This site posed a problem of mixed chemistry: a binder had to cover aromatic and proline rings while also satisfying the charged and amide side chains around them. The target was a glutaredoxin domain-containing protein from Litoreibacter. All structures and outcomes described here were predicted by computation, and none was measured.

Target sequence: MSDEIEEYLSDIFSEHRVVLFINGPVQSPADAESMMARDILAALKIDFHPVDVSSDPRILPAVQERSDWQQLAQLFIDGQFICDSFNLTPALKTKQLDKILKDKKIPFDEAVAQQFRDMNP

Starting binder, an 80-residue minibinder: SELERQIREVEREIRRAKREYEREFAKLKEIRQEPVSSISDKLEKARKKAEVEEEIARIRQELERLYERLYKLKYALSQQ

The binder's first helix lay against target loop residues W69, Q71 and F86, with a salt bridge to D84 on a strand. Its second helix reached target E33 and F86, then ran along a helical stretch from N87 to Q96. Each trial was made from the best design so far, called the template, and compared with it.

## Trial 1

With E22Q, E68I and Y71V, the design ranked far worse, and no reliable pose emerged. In the template, binder Y71 had hydrogen-bonded to target N87 and lain across P90, A91, T94 and Q96, a span valine probably could not cover. Isoleucine could not keep E68's salt bridge to target K93, and E22Q removed a charge beside target W69.

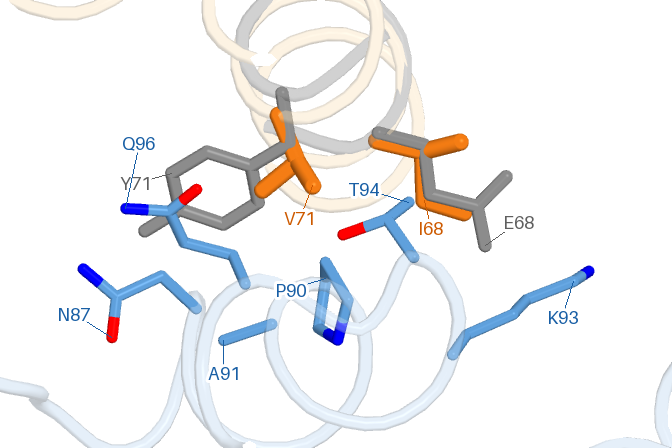
Y71V and E68I overlaid on the template pose near target N87, P90 and K93, with old side chains gray, new ones orange and target residues blue. Dashes in these pictures mark polar contacts in a single prediction; only those that persist from model to model count as bonds in the text.

## Trial 2

R8A and E22D made the modelled interface deteriorate sharply, leaving the binder's placement uncertain. Binder R8 had made no lasting target contact, whereas E22 had rested against target W69. Aspartate's shorter reach and weaker helix preference may have mattered, but R8A could not be excluded as a cause.

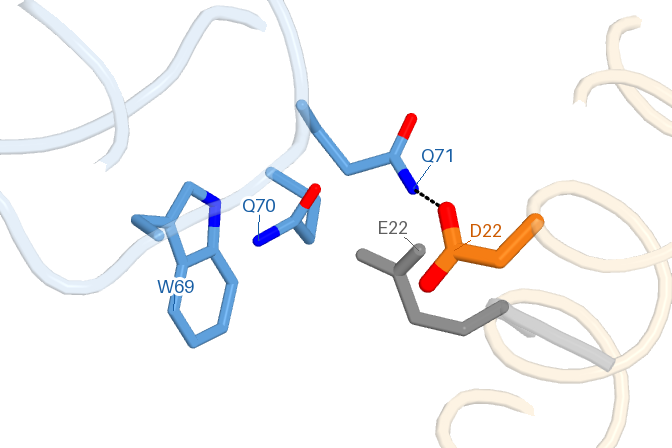
E22D beside target W69, Q70 and Q71.

## Trial 3

The combination K18G, Y21F and F25R ranked far worse and could not be placed with confidence. Binder K18 had paired with target D84 and leaned on W69 and F86; glycine offered no side chain and tends to loosen helices. The other mutations altered the binder's aromatic cover over target Q71.

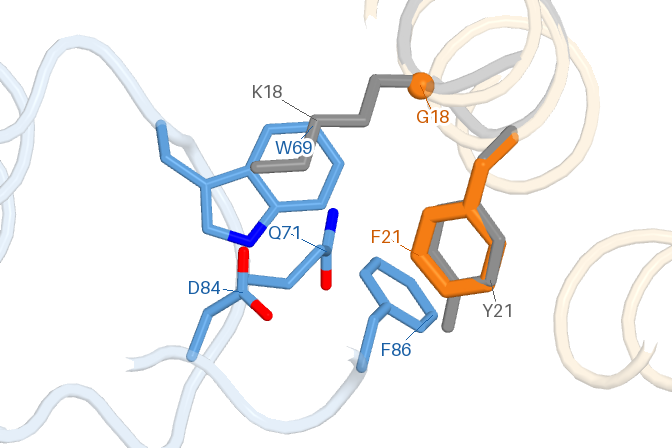
Y21F and K18G overlaid on the template pose near target W69, Q71, D84 and F86.

## Trial 4

Y71F and Y75N improved the modelled interface. Binder F71 gave up the hydrogen bond to target N87 but still covered N87, P90, A91, T94 and Q96, suggesting that the ring mattered more than the hydroxyl. Binder Y75 had made no consistent contact, while N75 hydrogen-bonded to the backbone of target T94. Either mutation might have supplied the gain, and both entered the template.

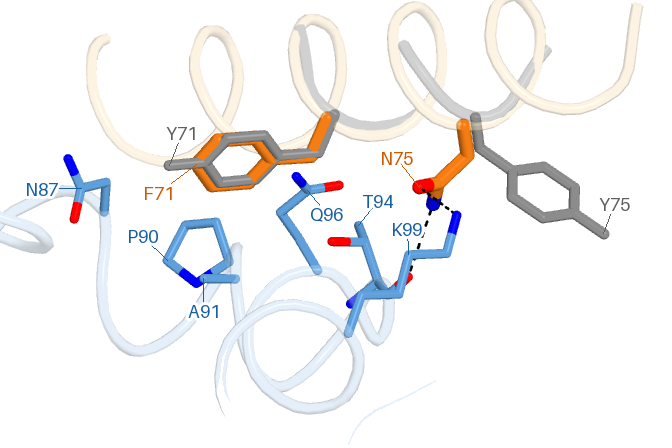
Y71F and Y75N beside target N87, P90, A91, T94 and Q96.

## Trial 5

When E22Y, E64Y and K74R were introduced, the design ranked far worse, with no dependable pose. By then binder E22 lay against target W69 and Q70 and hydrogen-bonded to Q71, an arrangement a bulky ring might have disrupted. Binder E64 had only grazed target F86 and P90, as K74 had Q96.

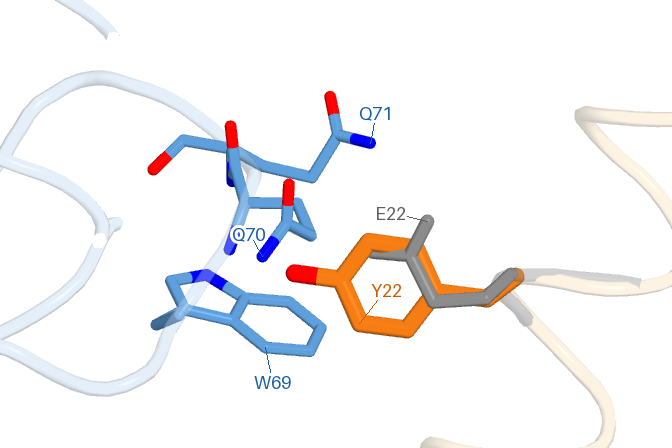
E22Y overlaid on the template pose near target W69, Q70 and Q71.

## Trial 6

E54R, K72R and S78A gave a design that ranked better and became the template. Binder K72 had only brushed target T94, whereas R72 settled against it, plausibly through arginine's longer, flatter end. Position 54 stayed clear of the target, and S78A lost a faint contact with target K99. Both could have steadied the helix, so R72 could not be credited alone.

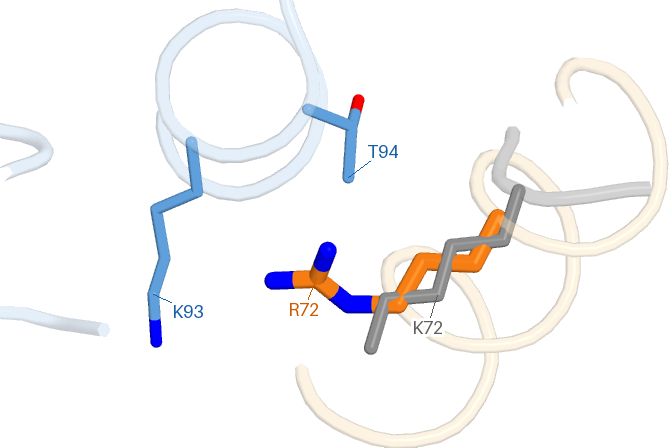
K72R beside target K93 and T94.

## Trial 7

After K18Q, Y21D and E22D, the modelled interface deteriorated severely and no credible pose remained. Glutamine lacked the charge that had paired binder K18 with target D84. Aspartates replaced the ring lying on target Q71 and F86 and the glutamate bonded to Q71, probably leaving the first helix with too little reach and too much negative charge.

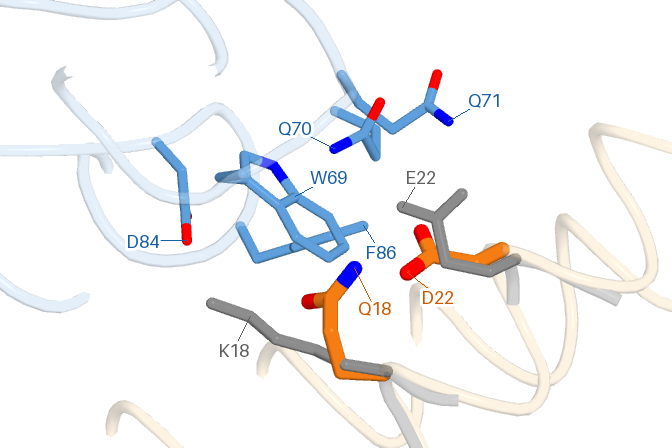
K18Q and E22D overlaid on the template pose near target W69, Q71 and D84.

## Trial 8

A variant carrying K18Q, L63Y and R72L ranked far worse, its position on the target unresolved. The charge opposite target D84 was again removed. Binder L63 had nestled against target F86, where tyrosine may have been too large, and leucine shortened the side chain that had reached target T94.

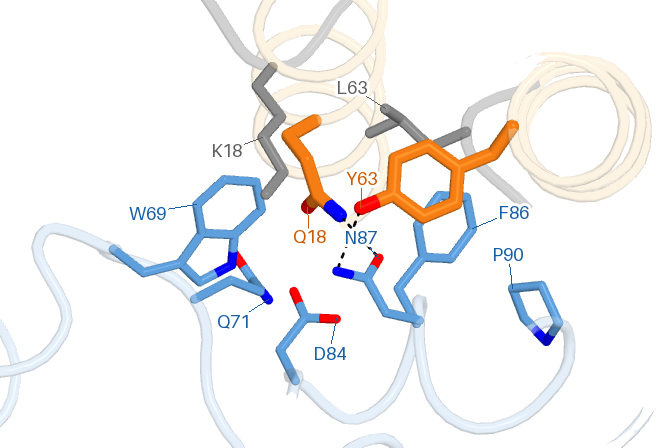
K18Q and L63Y near target W69, D84 and F86.

## Trial 9

K18V, E22R and F25M led to a steep deterioration of the modelled interface, without a trustworthy pose. Valine could not form a salt bridge to target D84. Arginine, a hydrogen-bond donor, replaced the acceptor facing target Q71, and methionine replaced a ring resting on that same residue. Any of these could have contributed.

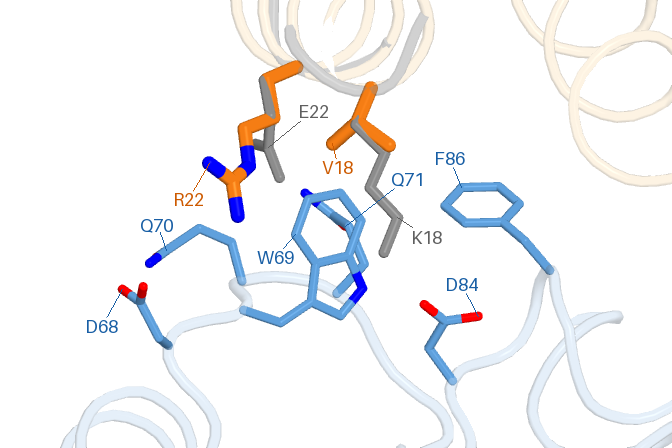
E22R and K18V overlaid on the template pose near target W69, Q71 and D84.

## Trial 10

With E68A, R72F and N75H on the second helix, the design ranked far worse and had no convincing placement. Alanine removed the acid paired with target K93. Binder R72 had touched target T94, and N75 now hydrogen-bonded to both the T94 backbone and Q96; rigid rings may have fitted this polar edge poorly.

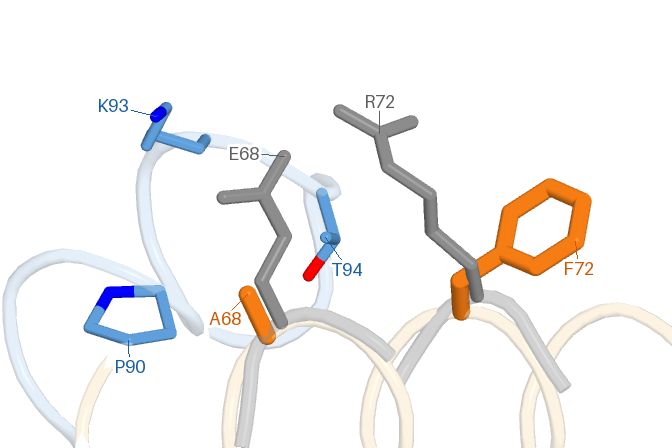
E68A and R72F overlaid on the template pose near target P90, K93 and T94.

## Trial 11

Under K18Y, Y21I and N75T, the modelled interface deteriorated greatly, and the pose became uncertain. Tyrosine might have lain against target W69, but it carried no charge for D84. Isoleucine lacked the flat face that binder Y21 had presented to target Q71 and F86, and threonine was probably too short to reproduce N75's hydrogen bonds.

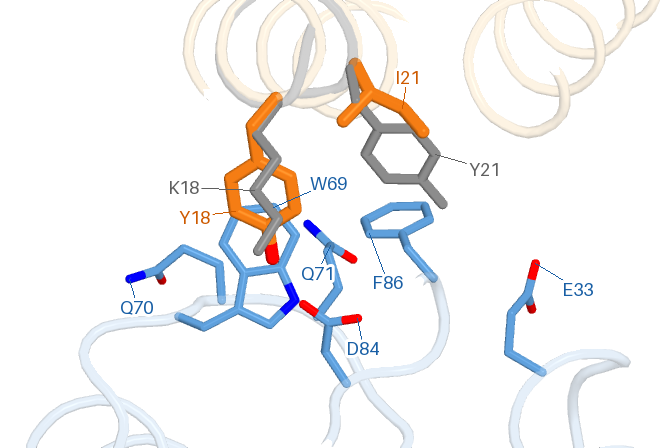
K18Y and Y21I overlaid on the template pose near target W69, Q71, D84 and F86.

## Trial 12

K18N, Y21N and E68D together ranked far worse, yielding no reliable pose. Each shortened a binder side chain that had touched the target: K18 at W69 and D84, Y21 at Q71 and F86, and E68 at K93. Aspartate kept the negative charge, but its role could not be separated from that of the asparagines.

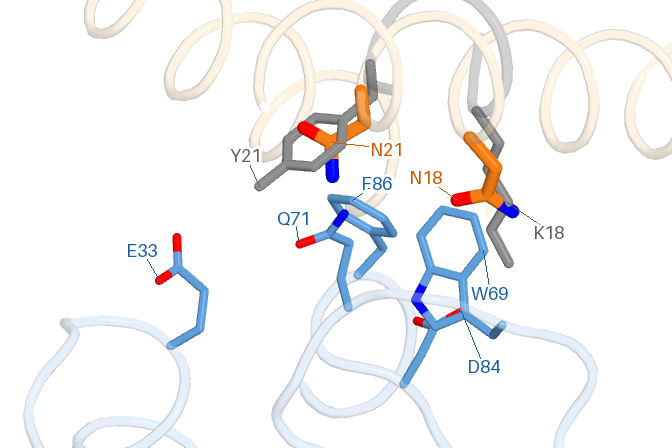
K18N and Y21N overlaid on the template pose near target W69, Q71, D84 and F86.

## Trial 13

Introducing E64Q, E68K and F71Q caused a large deterioration in the modelled interface, with no settled placement. Lysine put a like charge where binder E68 had paired with target K93. Glutamine replaced the ring spread over target P90 and A91, probably sacrificing nonpolar packing. E64Q was a milder substitution beside target F86.

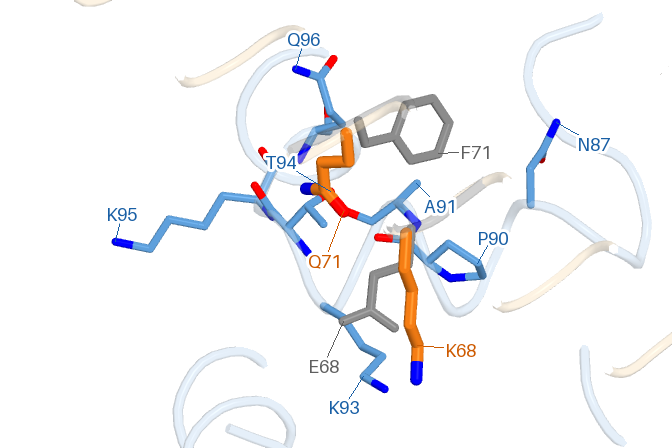
F71Q and E68K overlaid on the template pose near target P90, A91, K93 and T94.

## Trial 14

The design with E68K, K74N and N75L ranked far worse and lacked a dependable pose. Repulsion from target K93 was again plausible, this time with binder F71 intact. Leucine's side chain could not hydrogen-bond to the target's T94 backbone or Q96, while binder K74 had made only a glancing contact with Q96.

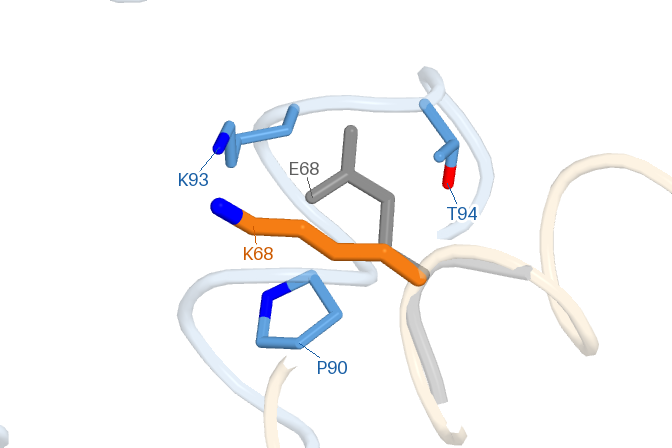
E68K overlaid on the template pose near target P90, K93 and T94.

## Trial 15

Y21E, Y67K and N75T left the modelled interface much deteriorated and the pose undetermined. Binder Y21 and Y67 had both lain against target F86, with Y67 also covering N87 and P90. Charged chains were likely poor substitutes on these nonpolar rings, and the amide at binder position 75 was removed too.

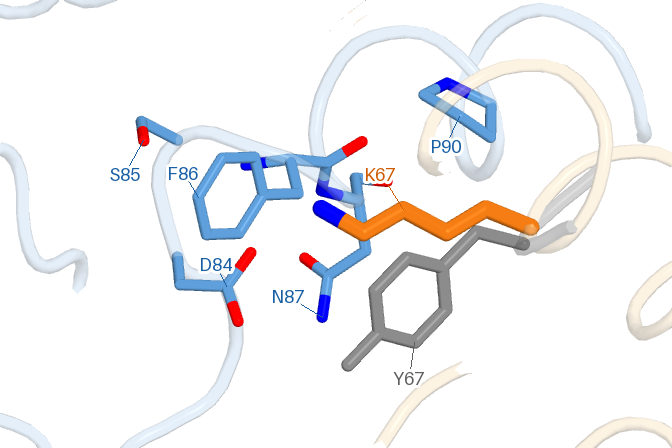
Y67K overlaid on the template pose near target F86, N87 and P90.

## Trial 16

With I56L, K74E and Q79E, the design ranked better and became the template. Binder positions 56 and 79 had no persistent target contact before or after, and E74 merely skimmed target Q96, as K74 had. Elsewhere, binder R60 gained a hydrogen bond to the backbone of target S85. The mutated residues' own contacts did not explain the improvement.

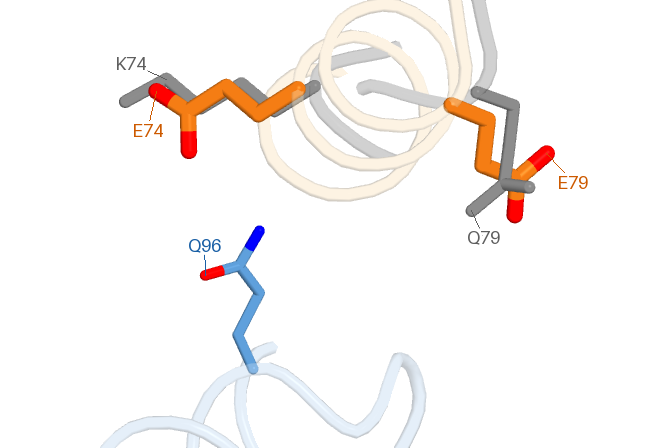
K74E and Q79E near target Q96.

## Trial 17

Y21N, Y67D and F71V made the design rank far worse, with no credible pose. Small side chains replaced binder rings that had covered target Q71, F86, N87, P90 and A91. The loss of packing surface was a likely cause, although no single mutation was isolated.

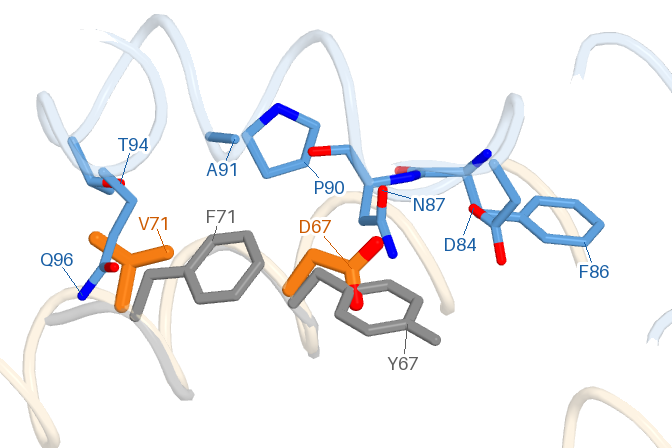
F71V and Y67D overlaid on the template pose near target F86, N87, P90 and A91.

## What the target wanted

The best design came from trial 16 and carried E54R, I56L, Y71F, K72R, K74E, Y75N, S78A and Q79E. It ranked far better than the start, and its interface was predicted with confidence.

Final binder: SELERQIREVEREIRRAKREYEREFAKLKEIRQEPVSSISDKLEKARKKAEVERELARIRQELERLYERLFRLENALAEQ

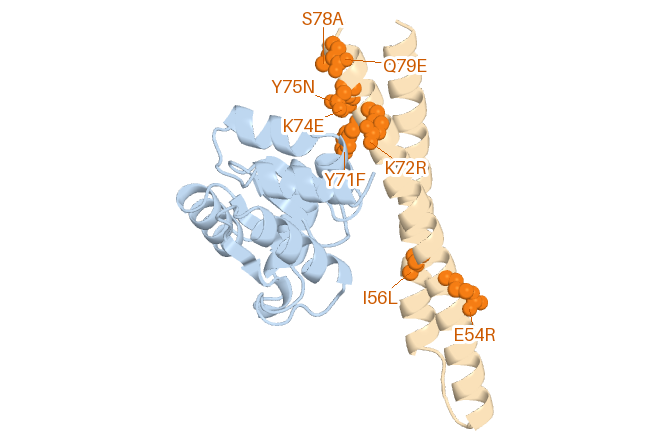
The final complex, with the target pale blue, the binder pale orange and side chains that differ from the start as orange spheres.

The predictions favored broad nonpolar side chains in the middle of the interface: binder Y21 and F25 on target Q71; Y21, L63 and Y67 around target F86; and F71 across target P90 and A91.

Around these, they favored long side chains of complementary charge: binder K18 for target D84, E68 for K93, and R60, never mutated, for E33, with added hydrogen bonds to S85. At the edges, binder E22 hydrogen-bonded to target Q71, R72 rested on T94, and the small amide of N75 engaged the T94 backbone and Q96.

The predictions disfavored designs that lost the lysine at binder position 18, replaced the glutamate at 22 or 68, or traded interface rings for small or charged side chains. Because mutations always came in groups, these preferences were inferences from combinations, and no position was tested alone.